# Side-chain substitutions in a minibinder against a RelE/ParE family toxin

The target was a type II toxin-antitoxin system RelE/ParE family toxin.

Target sequence: MKVIALPEVREYLMELIQILYKKEYFGFEENAQKYVEELIFDIKNNLPLKLNKPAPPYFDRYGKKMLYATFRKNKATQWYVFFNVYQKDGEMIFIIRYISNNHVTAQYL

Starting binder sequence: NDEDDNPDKPIDLETLTRIATKTTLLTFAAVRFLDRQGPDMSFEAFLAAAERNAGTPDGRLVVELAPRLSERSAERAFERAAMIARRRAQ

A model of the two together, with the target as the first chain:
Amino acid sequence: MKVIALPEVREYLMELIQILYKKEYFGFEENAQKYVEELIFDIKNNLPLKLNKPAPPYFDRYGKKMLYATFRKNKATQWYVFFNVYQKDGEMIFIIRYISNNHVTAQYL
Amino acid sequence: NDEDDNPDKPIDLETLTRIATKTTLLTFAAVRFLDRQGPDMSFEAFLAAAERNAGTPDGRLVVELAPRLSERSAERAFERAAMIARRRAQ
Repeated sequence: MKVIALPEVREYLMELIQILYKKEYFGFEENAQKYVEELIFDIKNNLPLKLNKPAPPYFDRYGKKMLYATFRKNKATQWYVFFNVYQKDGEMIFIIRYISNNHVTAQYL
Repeated sequence: NDEDDNPDKPIDLETLTRIATKTTLLTFAAVRFLDRQGPDMSFEAFLAAAERNAGTPDGRLVVELAPRLSERSAERAFERAAMIARRRAQ
């Protein structure tokens, strides 16, 4: 199985460490780094195993007939991963088109 | 570039994990380097300074790690490191 991030998602994840640090969400830079690395690792390994739901129509702007799955990182923070599943040459491929959480919708969408 | 770190292309998360790890390692080396050299420099000046100081452990790590990342990822590591080093110099 392959889990693939579209360019916008990849860019967001790579910048997220600095965003979390700048907003003083973490008192120590290492904790923001660890948080994002663990989030990426969790999605990579567990997205294929997660229960998923149809994405609400609002999210059609990022991809048609998407599914989404929820990744809970702590009591206050849930991440929503929006994706499509394809099969090519007997391999399942998960294409992540959008990620958001319950606090951040400044990219808002 | 050891891996495809082109921001205009889709990327598998296995590869993204490796890029994120290298970026973090570069950030730590850069913090230590900037603590000694002063954090008030551009990204281009930082790379040049690391090359001039490649005989030091942190300078060598910068010279070795930066080419293994895209310019954007290496610049992110520098920007984070400069922020940290500036806060520590206050």

Every verdict on binding, like every structure, came from computation rather than measurement.

## 1. D12->L + L16->F + R80->F

The mutant D12->L + L16->F + R80->F was strongly disfavored by the calculation, and the starting design remained the parent sequence. Binder loop residue D12 had only grazed target V3 and I4. L16, in binder helix 1, had rested against target M14 and I40, while R80, in helix 4, had met target I17 and formed a salt bridge with E29. The mutant could not be placed reliably on the target. Crowding by the larger ring at position 16 was one possible cause, but no single substitution could be blamed.

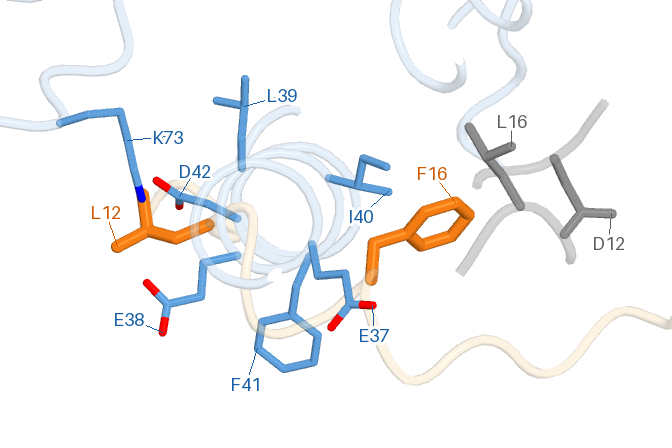
L16->F and D12->L overlaid on the parent's pose, with old side chains gray, new ones orange and target residues, including E37, I40 and F41, blue. In every panel, a dashed line is a polar contact in that particular model; a bond that most other predictions lack is treated as absent in the text.

## 2. T21->R

T21->R came out ahead in the prediction and entered the parent sequence. At this position in binder helix 1, threonine and arginine alike made only marginal contact with target E37. A positive charge near that carboxylate may have helped, but the contacts themselves did not explain the gain.

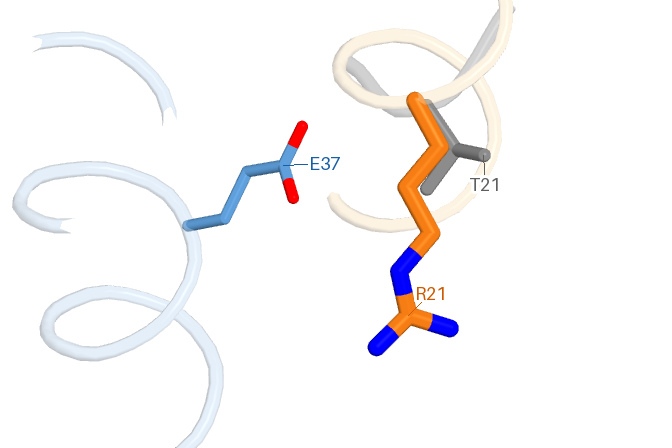
T21->R beside target E37.

## 3. T17->L

T17->L was predicted to be neutral and was not kept. The threonine in binder helix 1 had scarcely reached target I40, whereas leucine lay against E37, I40 and F41. A nonpolar side chain suited this largely hydrophobic patch, but binder R87 lost its hydrogen bond to target Y21, which may have offset the added packing.

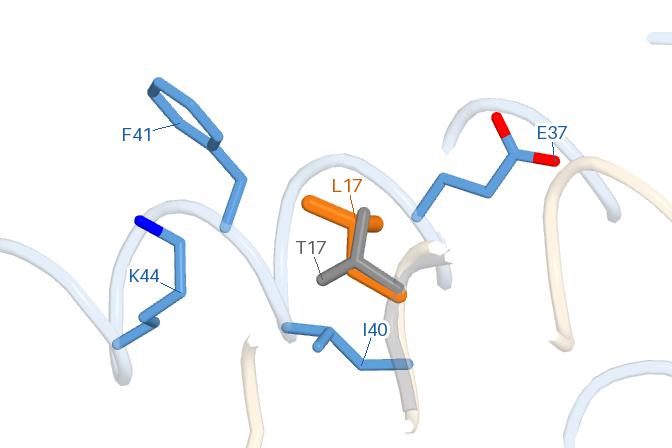
T17->L with target E37, I40, F41 and K44.

## 4. R80->F

R80->F ranked level with the parent sequence, which was retained. The arginine in binder helix 4 had contacted target I17 and donated a hydrogen bond to the backbone of M14. Phenylalanine exchanged that bond for broader packing across target I17, Q18 and Y21. Elsewhere, binder P10 gained contact with target L6, and binder R87 lost its hydrogen bond to target Y21. Gains and losses apparently balanced.

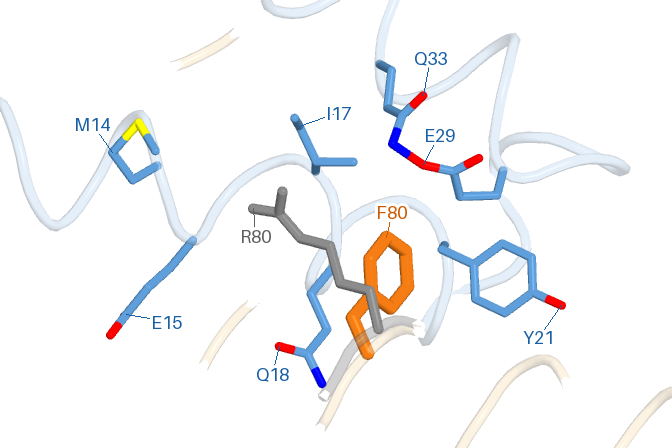
R80->F among target residues including M14, I17, Q18 and Y21.

## 5. R76->H

By the model, the R76->H mutant was less likely to bind, and it was set aside. From binder helix 4, arginine had formed salt bridges with target E11 and E15 while touching M14. Histidine offered a hydrogen bond to E11 and contact with E15, and binder L16 lost contact with target R10. Being shorter and mostly uncharged, histidine was probably a poor replacement beside this acidic pair.

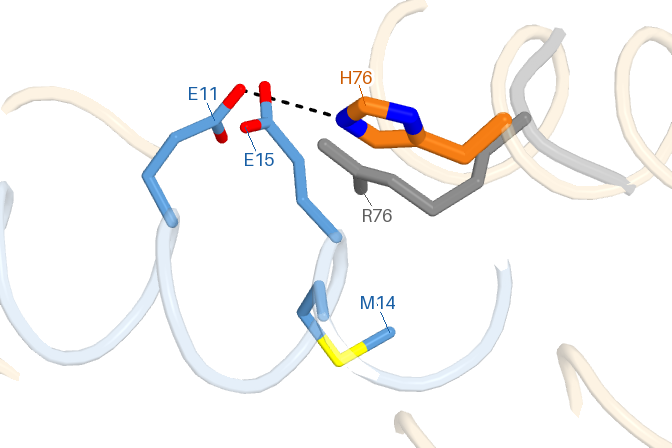
R76->H with target E11, M14 and E15.

## 6. P7->F + P10->I + R72->H

P7->F + P10->I + R72->H ranked far lower and was discarded. In the binder's opening loop, P7 had skimmed target P7 and R10, and binder P10 had leaned on target P7. R72, in binder helix 4, had formed a salt bridge with target E11. No dependable arrangement emerged for the mutant complex. Removing the prolines may have loosened the loop, and histidine may have weakened the charge pairing, but these effects could not be separated.

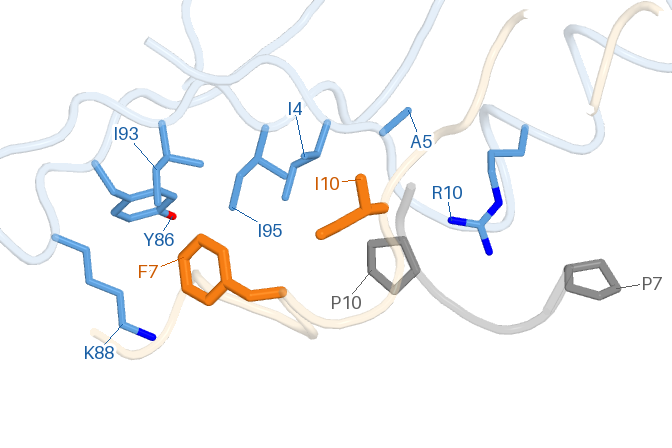
P10->I and P7->F with target residues including I4, A5 and R10.

## 7. P10->I + R21->Y + R87->L

P10->I + R21->Y + R87->L was predicted to be severely deleterious, so the parent sequence stood. It removed the binder's loop proline from beside target P7, its helix 1 charge near target E37, and the helix 4 arginine that had contacted and hydrogen-bonded to target Y21. The mutant's position was too uncertain to assign new contacts. Mutants 6 and 7 shared P10->I, which cast suspicion on that substitution without isolating it.

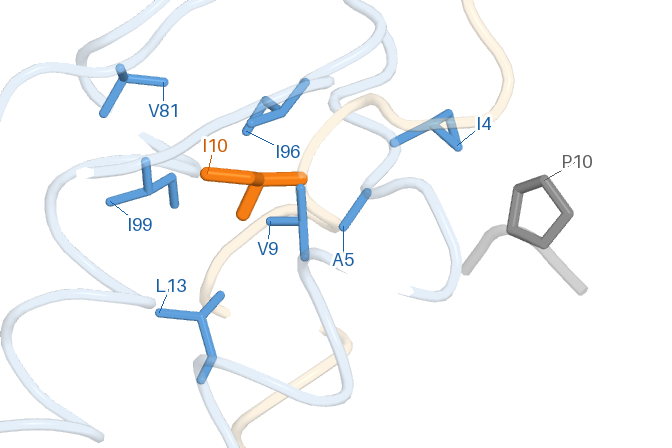
P10->I overlaid on the parent's pose, with target residues including I4, A5 and V9.

## 8. I84->Y

I84->Y came out far behind in the prediction and was dropped. The isoleucine in binder helix 4 had sat against target E29, but with tyrosine the calculation found no trustworthy binding geometry. Here the loss belonged to one substitution. The site may have lacked room for a long, rigid aromatic side chain, although there were no new contacts to confirm this.

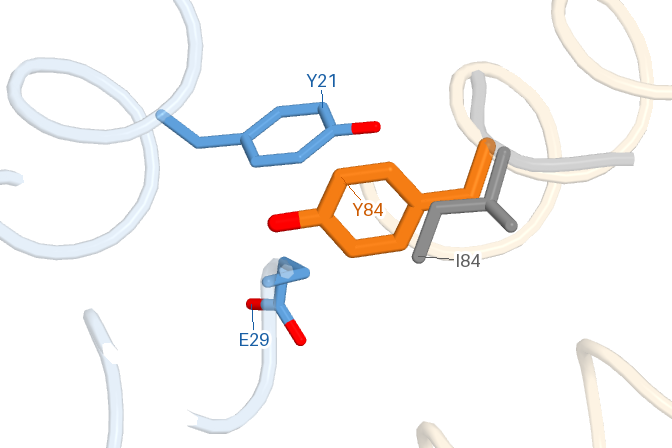
I84->Y overlaid on the parent's pose, with target Y21 and E29.

## 9. T24->I

The calculation disfavored T24->I, leaving the parent sequence unchanged. The threonine in binder helix 1 had hydrogen-bonded to target Q33 and E37. Isoleucine, which lacks a hydroxyl, instead nestled against target I17, Y21 and Q33.

The surrounding contacts shifted as well. Binder R21 gained a salt bridge with target E37, and binder P10 and A20 reached target L6 and M14, respectively. However, binder L16 left target I40, and target M14 lost both its packing with binder R76 and its backbone hydrogen bond with binder R80. The new contacts apparently did not repay the lost hydrogen bonds and packing.

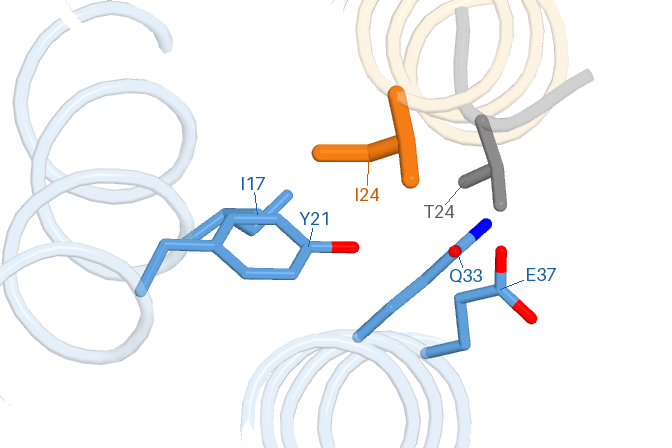
T24->I with target I17, Y21, Q33 and E37.

## 10. R21->K

R21->K ranked lower, and arginine stayed in binder helix 1. Both side chains only brushed target E37. Farther away, binder R80 lost its hydrogen bond to the backbone of target M14, and binder M83 lost contact with target K22. Positive charge alone thus seemed insufficient at position 21, though the local contacts did not reveal why arginine was preferred.

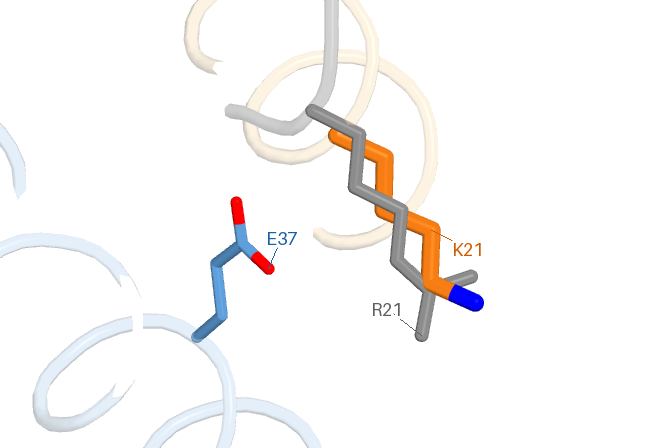
R21->K beside target E37.

## 11. T17->L + T23->M + T24->R

T17->L + T23->M + T24->R was favored by the calculation, and all three helix 1 substitutions joined the parent sequence. Binder L17 again replaced a glancing contact with target I40 by packing across E37, I40 and F41. M23, like the threonine before it, met target M14. R24 kept contact with target Q33 and traded threonine's hydrogen bonds for packing and a salt bridge with target E37. Binder P10 also gained contact with target L6.

Unlike isoleucine, arginine preserved a polar partner for target E37 at position 24, a plausible source of the benefit. T17->L had been neutral alone, but the credit within this combination could not be assigned.

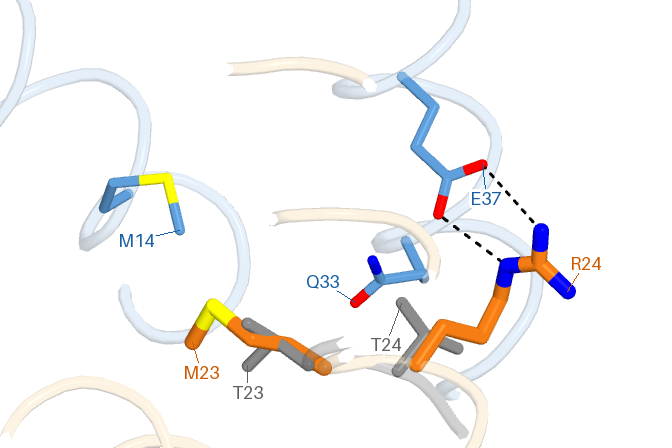
T24->R and T23->M with target M14, Q33 and E37.

## 12. E79->H

E79->H made no appreciable difference to the prediction and was not adopted. The glutamate in binder helix 4 had lain just within reach of target Q18, and histidine made no persistent target contact. This peripheral position appeared to contribute little with either residue.

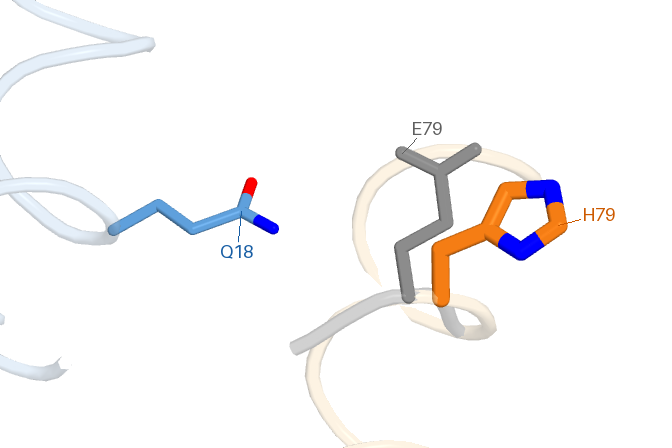
E79->H beside target Q18.

## 13. R88->Y

R88->Y was predicted to be deleterious and was not carried forward. The arginine in binder helix 4 had formed a salt bridge with target E29, whereas tyrosine lay against target F26. Binder R76 and M83 also lost packing with target M14 and Q18, respectively. The aromatic contact seemed inadequate compensation for the charge pair and packing given up.

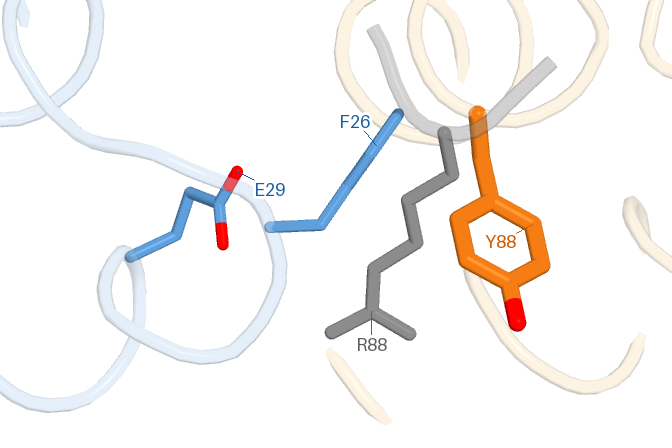
R88->Y with target F26 and E29.

## 14. R80->F

On the current parent sequence, R80->F gave a mutant more likely to bind, by the model, and it was kept. The arginine in binder helix 4 had touched target I17 and Q18 and hydrogen-bonded to the backbone of M14. The phenyl ring spread across target I17, Q18, Y21, E29 and Q33, and binder T27 gained packing and a hydrogen bond with target Q33. Binder K9 lost a backbone hydrogen bond with target R10, while binder L16 and F28 parted from target L13 and E29, respectively.

The same substitution had been neutral in mutant 4. The parents differed only by the substitutions of mutant 11, so the altered helix 1 probably allowed the ring to settle more fully against the target.

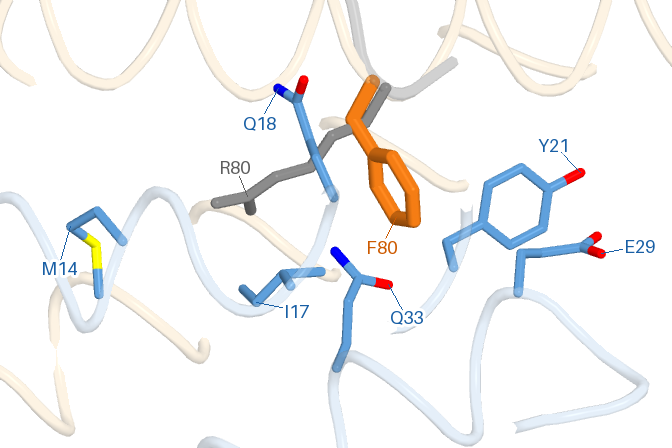
R80->F with target residues including I17, Q18, Y21, E29 and Q33.

## 15. I11->R

I11->R came out behind in the prediction, and the binder loop kept its isoleucine. The backbone hydrogen bond to target A5 survived, but packing against target R10 disappeared, perhaps because the two arginines repelled each other. Binder T27 and F80 also lost their contacts with target Q33. Several gains did not compensate: a salt bridge from binder E14 to target K44, a backbone hydrogen bond between binder A20 and target Q33, and contact between binder F28 and target E29.

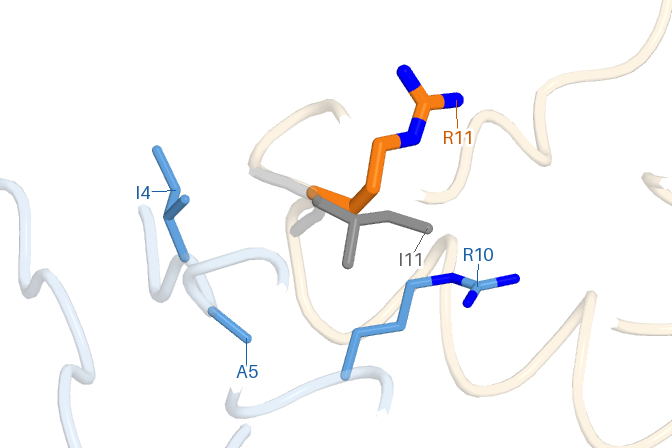
I11->R with target I4, A5 and R10.

## 16. K9->I

K9->I was predicted to be beneficial and was retained. The lysine in the binder loop had made slight contact with target P7 and R10, and isoleucine only grazed P7. Binder R72 lost its salt bridge with target E11. Removing a positive charge near target R10 may have helped, but the contacts offered no clear explanation.

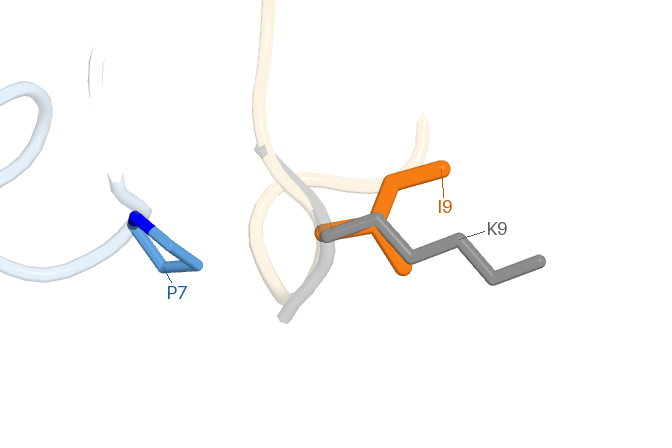
K9->I beside target P7.

## The highest-ranked design

Mutant 16 was the best overall and came out far ahead of the start in the prediction, with a confidently modelled interface. It carried K9->I + T17->L + T21->R + T23->M + T24->R + R80->F.

Final binder sequence: NDEDDNPDIPIDLETLLRIARKMRLLTFAAVRFLDRQGPDMSFEAFLAAAERNAGTPDGRLVVELAPRLSERSAERAFEFAAMIARRRAQ

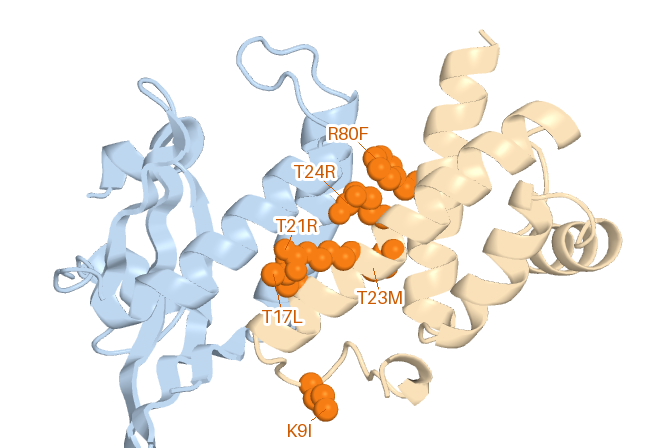
The whole final complex, with the target pale blue, the binder pale orange and side chains that differ from the start shown as orange spheres.

## What the target wanted from a binder

The predictions favored nonpolar packing along two binder helices. In helix 1, L13, L16 and L17 covered the patch around target I40, and M23 met target M14. In helix 4, F80, M83, I84 and R87 gathered around target Y21, although phenylalanine helped only after helix 1 had changed. Backbone hydrogen bonds from binder I11 and L13 to target A5 and V3 tied the binder to a target strand.

Arginine was favored opposite acidic residues: binder R76 by target E11 and E15, and binder R21 near target E37, joined by R24 as part of a combination. R88 also ranked above tyrosine, though its salt bridge was not among the final contacts. Target Q33 had a small hydrogen-bonding partner in binder T27. Near target R10, which paired with binder D5, isoleucine was preferred to a basic residue at binder positions 9 and 11.

The predictions argued against histidine at binder position 76, lysine at 21, isoleucine at 24 and especially tyrosine at 84. Replacing binder P10 or enlarging L16 remained suspect, but both were tested only in combinations. Added hydrophobic contact generally brought no predicted gain when it displaced polar contacts, unless, as with F80, the surrounding side chains appeared to support it.